Mutating a nanobody against a BrnT family toxin

The target was a BrnT family toxin from Verrucomicrobiota: MEFDWINSPAGLGDLTPREVEETFEDPFSIRLLPELDDSSDARYFILGRAVSGKLLFTVFWTDGKRYRIIQSRVMTEAEAGFYERKNAELNN

The starting nanobody, numbered sequentially rather than by an antibody scheme, was: QVQLVESGGGLVQAGDSLRLSCAASGRTFGIQNMAWFRQAPGKEREFVAAIRLIGGGAYYADSVRGRFTISKDNAKNTVNLRMNSLKSEDTAIYYCAALIVRISLSTGEISDTEYWGQGTQVTVSS

Structure prediction before any mutation:
Amino acid sequence: MEFDWINSPAGLGDLTPREVEETFEDPFSIRLLPELDDSSDARYFILGRAVSGKLLFTVFWTDGKRYRIIQSRVMTEAEAGFYERKNAELNN
Amino acid sequence: QVQLVESGGGLVQAGDSLRLSCAASGRTFGIQNMAWFRQAPGKEREFVAAIRLIGGGAYYADSVRGRFTISKDNAKNTVNLRMNSLKSEDTAIYYCAALIVRISLSTGEISDTEYWGQGTQVTVSS
């Protein structure tokens, strides 16, 4: 997994690139597609936990080898609830 | 859209091994996990095995644990089920399934969709 930070905007706020990268290594991370299933929205989304325990929502682009982070932030309460609930479902 | 195509089914004898494959195409990046289910005539469809595409965790029904192995090949967008020590009760149509989760940025609503293949027949004779 290779991240392209050269073209990534400063949409991380107080987050570090390492924290964001860690969420992609989270074995419980949840990848999301946009609701509209067409090329007009080429963004992907991930819900993941950093090593520190931070729960992050990240918007990114990827070609399968290189990942370009567009934005990352702490999950909302609703997003964190979904993360926990869906992981329980996926392990059934 | 995601499409799933199963292959590798056939007629074998008890004790034999068989390998099923499931090829996924379309928007496959968003697949959370893939699974195998089976359905014998006159019975309800039952879970066989599943694998998380992130992290690679694998899960098995008790009836197949130790005999079946699920694995993934992300480069080929395929999931395989190696079935060893086959028994007559393993006779069924085997279906591949995939789960995709979607989010609406306008509403924040999250939903999921299950995709299913058309199935491949496995018949185990004694």

All structures and binding outcomes described here were computed, and none was measured.

Trial 1 made the binder mutation F29→Y in CDR1, where phenylalanine lay against target R31, Y44, F60, T62 and Y67. The model expected binding to hold, so the starting design remained the incumbent, the best so far. Tyrosine kept R31, Y44 and F60 but lost T62 and Y67, suggesting that the ring was useful and the hydroxyl added nothing.

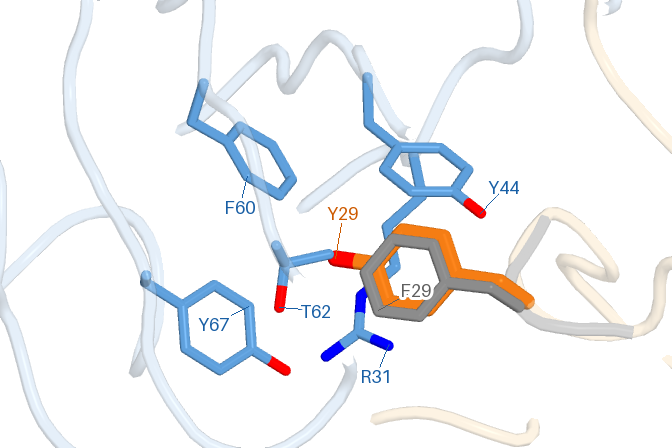
F29→Y beside target R31, Y44 and F60, with the old side chain gray, the new one orange and target residues blue. Each close-up shows one of several predicted models, with close polar atoms joined by dashes; the text goes by what most predictions agree on, which may be fewer bonds.

Trial 2 combined G30→Y in CDR1 with R52→W in CDR2. The glycine grazed target R31 and L33, while the arginine touched F28 and L90 and hydrogen-bonded to N87. For this variant, the predicted strength of binding shrank, and both mutations were discarded. The model could not place the binder reliably. Crowding at position 30 or loss of the arginine's hydrogen bond might have been responsible.

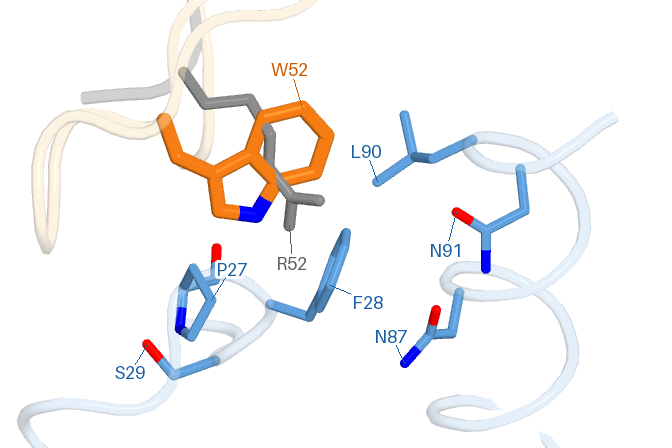
R52→W with target F28, N87 and L90.

Trial 3 made L105→I in CDR3, where leucine rested on target F45. With isoleucine, the modelled binder appeared to bind just as tightly, and the incumbent stood. The F45 contact survived, so the branching of the side chain seemed to matter little.

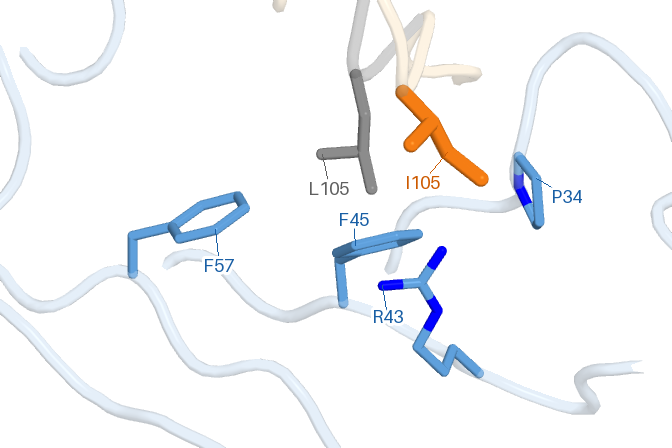
L105→I with target R43 and F45.

Trial 4 made I54→M in CDR2, replacing a residue that leaned on target R31. The variant was predicted to bind as strongly as the incumbent and was not kept. Methionine only brushed target F24, D26, P27, S29 and R31, and binder F29 lost target T62. The flexible chain apparently gained reach without finding a snug site.

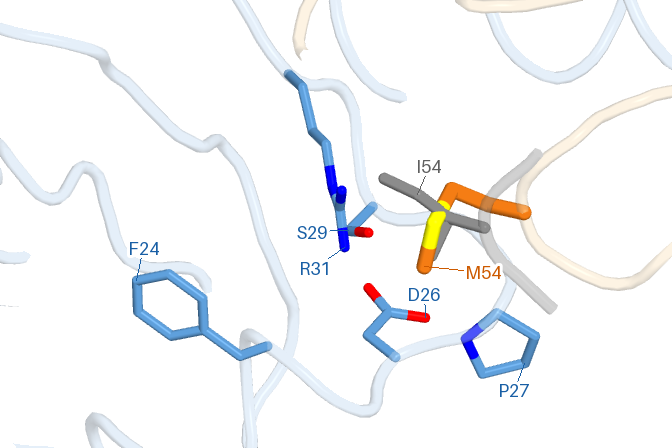
I54→M with target D26, P27, S29 and R31.

Trial 5 paired V101→P with I103→L in CDR3. The valine touched target L32 and F82, and the isoleucine touched L32, F45 and F57. Their backbones hydrogen-bonded to the target's, both at L33 and position 103 also at E35. The model expected binding to hold, and neither mutation was retained. Proline lost F82 and leucine lost L32, but the backbone bonds remained, probably anchoring the loop with either set of side chains.

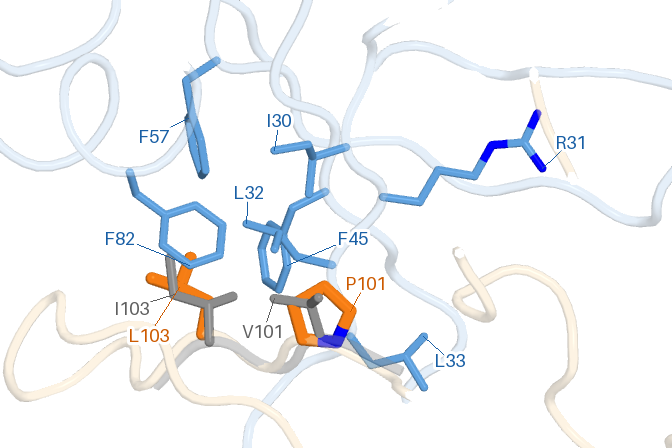
V101→P and I103→L with target L32, L33, F45, F57 and F82.

Trial 6 made D112→F in CDR3. The aspartate formed a salt bridge with target K86 but sat near the like-charged E89. The computed strength of binding persisted, leaving the incumbent in place. Phenylalanine lay against target F82 and K86, and binder R27 gained contacts elsewhere. These gains and relief from repulsion may have offset the lost bridge.

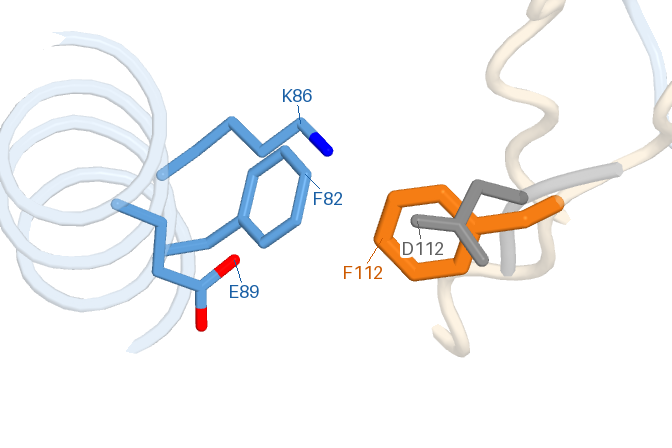
D112→F with target F82, K86 and E89.

Trial 7 made I103→Y, at the residue lying among target L32, F45 and F57. With tyrosine, the modelled binder appeared to bind more tightly and became the incumbent. The same neighbors and backbone bonds remained, while binder I110 gained target L32 and E79, and binder D112 was no longer close to target E89. An aromatic ring probably filled this hydrophobic patch better than isoleucine or leucine.

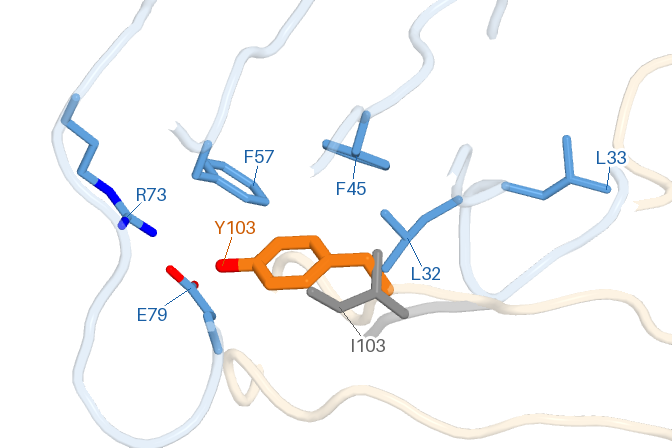
I103→Y with target L32, F45 and F57.

Trial 8 made L105→E, again changing the leucine on target F45. The variant was predicted to bind more strongly than the incumbent and replaced it. Glutamate kept the F45 contact and added a salt bridge with target R43. Its methylene groups could cover the ring while its carboxylate met the arginine, a likely advantage over both leucine and isoleucine.

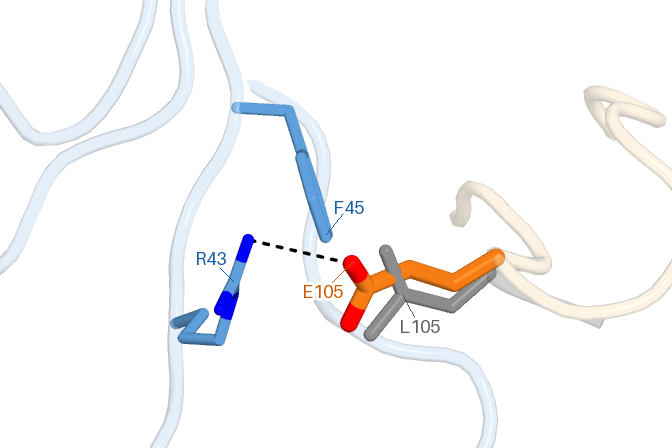
L105→E with target R43 and F45.

Trial 9 made I110→P in CDR3, where isoleucine touched target L32 and F82. The model expected binding to fall, and the mutation was dropped. Proline kept F82 but lost L32. Binder Y103 gained a hydrogen bond to target E79, which apparently did not make up for the reduced hydrophobic cover in this design.

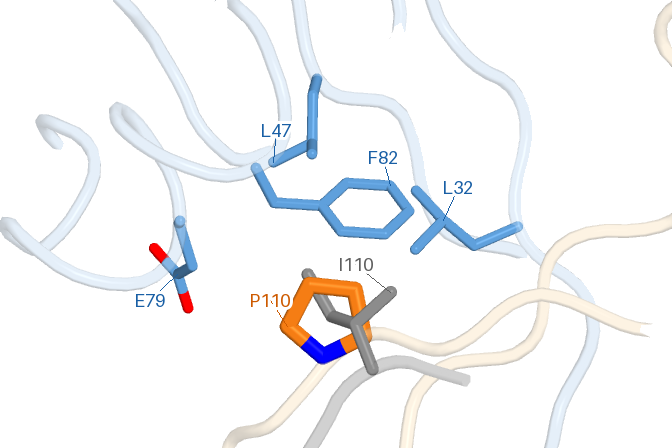
I110→P with target L32, E79 and F82.

Trial 10 made V101→A, trimming a side chain that now touched target I30, L32 and F82. The predicted strength of binding persisted, and the incumbent was unchanged. Alanine retained F82 and the backbone bond to L33, suggesting that this bond mattered more than side-chain bulk.

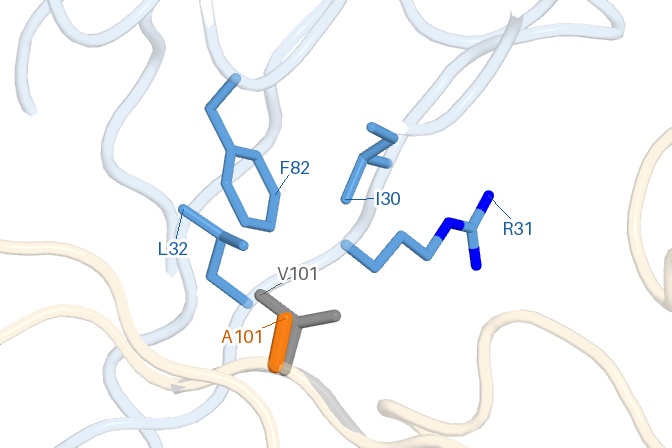
V101→A with target I30, L32 and F82.

Trial 11 made R27→K in CDR1, where arginine lay against target D37 and formed a salt bridge with it. With lysine, the modelled binder appeared to bind just as tightly, so arginine stayed. The bridge survived, and either positive group seemed sufficient.

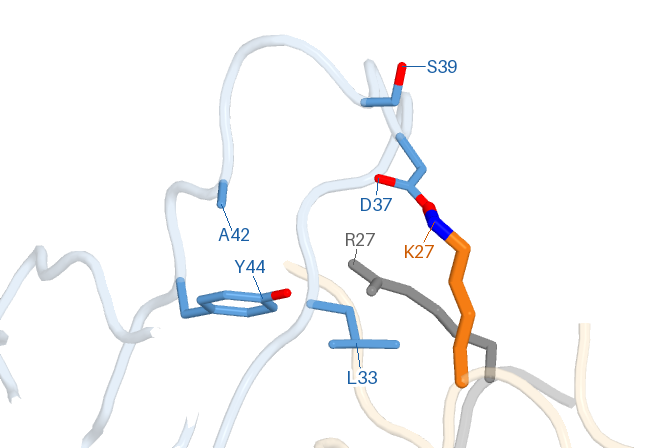
R27→K with target L33 and D37.

Trial 12 made Q32→L in CDR1. The glutamine touched target I30 and R31 and hydrogen-bonded to the R31 backbone. The variant was predicted to bind more strongly than the incumbent and took its place. Leucine gave up that bond and settled against target I30 and K86, while binder F29 gained target L33 and binder N33 gained target L90. A nonpolar group probably suited I30 and the lysine's hydrocarbon stem better than an amide, which is costly to strip of water.

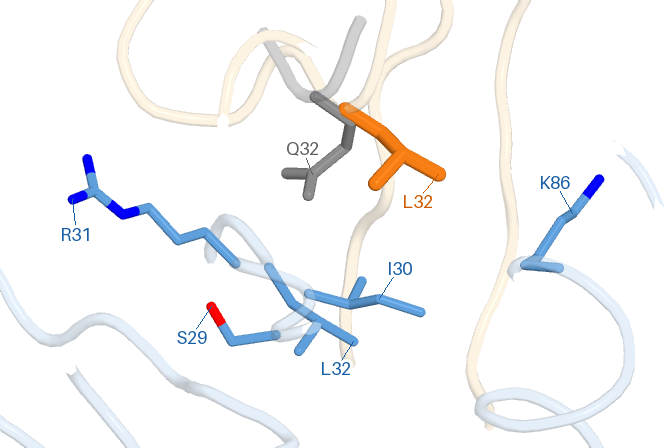
Q32→L with target I30, R31 and K86.

Trial 13 made I100→V in CDR3, shortening a side chain that rested on target L33. The model expected binding to hold, and isoleucine was retained. Valine still reached L33, so the extra carbon seemed dispensable.

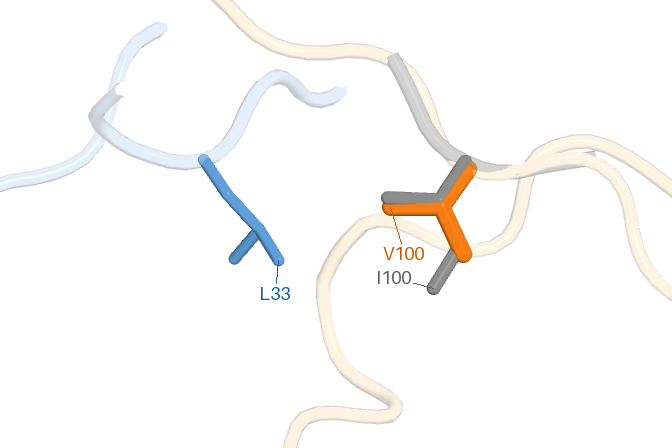
I100→V with target L33.

Trial 14 made G30→A, at the glycine that skimmed target R31 and L33. The computed strength of binding shrank, and the incumbent stood. Alanine made only a faint contact with L33, and the contacts offered no clear explanation for the decline.

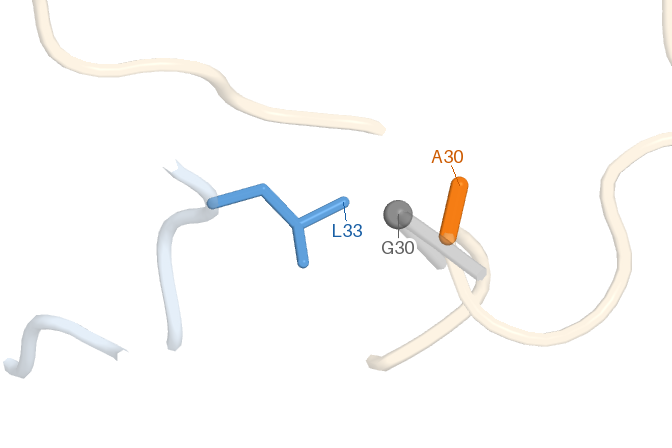
G30→A with target L33, the old binder being laid onto the new pose.

Trial 15 combined V101→P with R102→Y in CDR3. The valine touched target I30, L32 and F82, while the arginine touched L33 and formed a salt bridge with D37. With both mutations, the modelled binder appeared to bind more tightly and became the incumbent. Proline kept L32, F82 and the backbone bond to L33, and tyrosine lay along L33 and E35 without the bridge. Proline may have stiffened the loop while the ring supplied a broad contact surface, but neither was tested alone, and proline had brought no gain alongside I103→L.

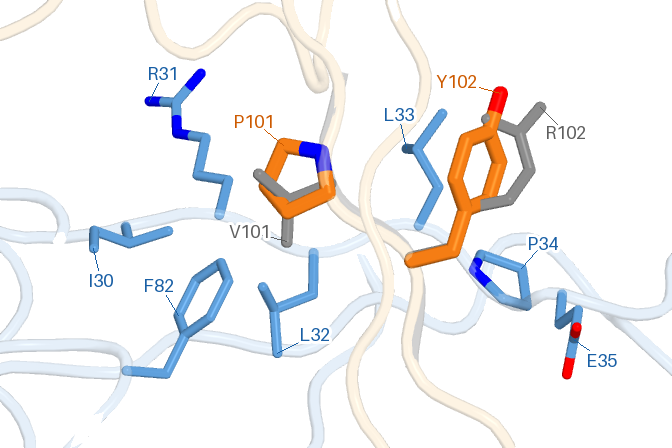
V101→P and R102→Y with target L32, L33, E35 and F82.

Trial 16 repeated I110→P on the new incumbent, whose isoleucine touched target L32, E79 and F82. The variant was predicted to bind as strongly as the incumbent and was not adopted. Proline again lost L32, and binder Y103 again hydrogen-bonded to target E79. This time proline also touched E79, which may have softened the cost seen in trial 9.

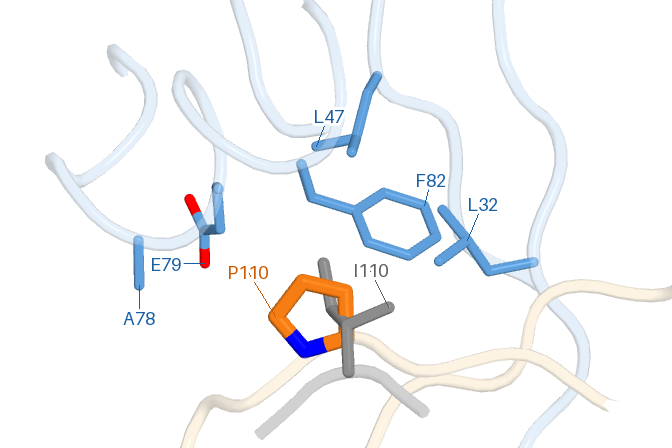
I110→P with target L32, E79 and F82.

Trial 17 paired G30→A with L99→D in CDR3. The glycine lightly touched target R31 and L33, and the leucine grazed K86. The model expected binding to hold, and neither mutation was carried forward. Alanine fitted against target R31, L32 and L33, and aspartate formed a salt bridge with K86. That bridge may have added little because binder D112 already paired with the same lysine.

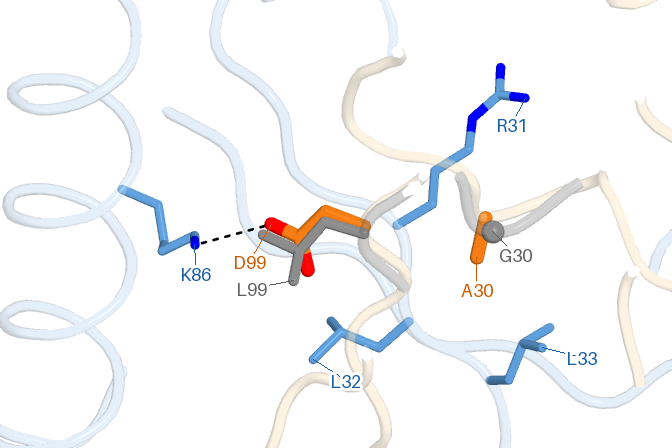
G30→A and L99→D with target R31, L32, L33 and K86.

Trial 18 combined S104→N with S106→D in CDR3. Binder S104 touched and hydrogen-bonded to target E35, whereas S106 had no lasting contact. The predicted strength of binding persisted, and both serines stayed. Asparagine touched E35 without the hydrogen bond, and aspartate only brushed target L36. The lost bond was perhaps worth little, although the paired mutations could have masked each other.

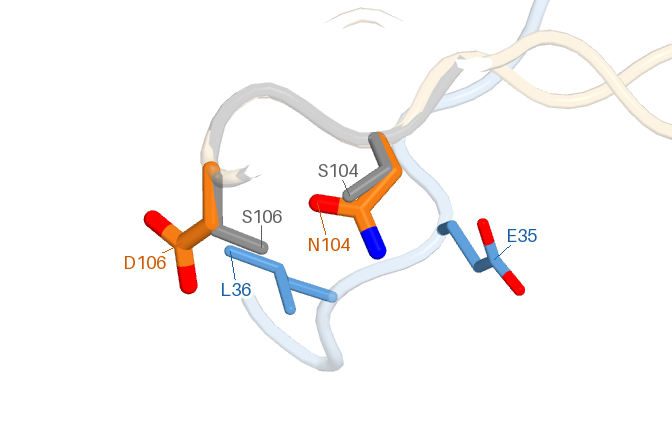
S104→N and S106→D with target E35 and L36.

Trial 19 made G30→A alone, with the glycine still skimming target R31 and L33. With alanine, the modelled binder appeared to bind just as tightly, and the incumbent stood. Alanine nestled against target R31, L32 and L33, a closer fit than in trial 14. Whether a methyl group was tolerated thus seemed to depend on the rest of the binder.

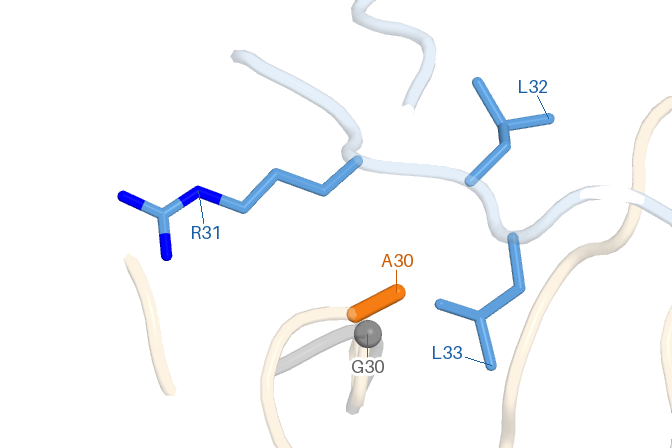
G30→A with target R31, L32 and L33.

The best design overall came from trial 15 and carried Q32→L, V101→P, R102→Y, I103→Y and L105→E. It was predicted to bind far better than the starting design, with a confidently modelled interface. Its sequence was: QVQLVESGGGLVQAGDSLRLSCAASGRTFGILNMAWFRQAPGKEREFVAAIRLIGGGAYYADSVRGRFTISKDNAKNTVNLRMNSLKSEDTAIYYCAALIPYYSESTGEISDTEYWGQGTQVTVSS

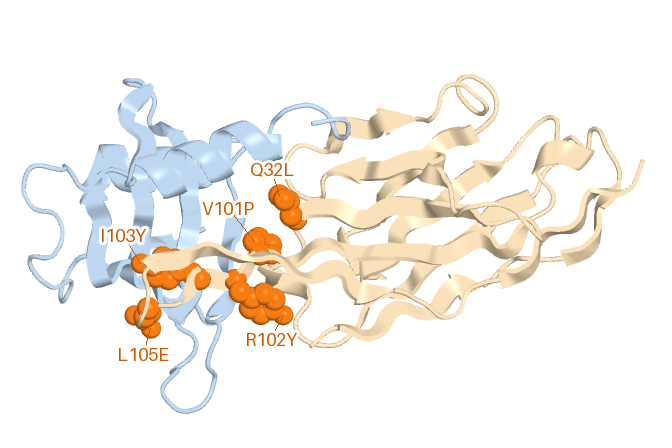
The final complex, with the target pale blue, the binder pale orange and the side chains that differ from the start as orange spheres.

The predictions favored a CDR3 whose backbone at positions 101 and 103 bonded to target L33 and E35. Around this anchor they favored tyrosine at 103 for target L32, F45 and F57, glutamate at 105 for target R43 and F45, and proline at 101 together with tyrosine at 102. In CDR1, they favored leucine at 32 against target I30 and K86.

The supporting binder positions were an aromatic residue at 29 near target Y44 and F60, a positive charge at 27 for target D37, a branched hydrophobic residue at 100 on target L33, and isoleucine at 110 against target F82. Binder R52 contributed hydrogen bonds to target N87 and the P27 to S29 backbone, and binder D112 paired with target K86, although phenylalanine served equally well there.

The predictions argued against combining bulky aromatics at 30 and 52, and gave no reason to use alanine at 30 or proline at 110, each of which was harmful in one design and neutral at best. Swaps among similar aliphatic residues brought no predicted gain, whereas a better chemical match to the neighboring target surface sometimes did.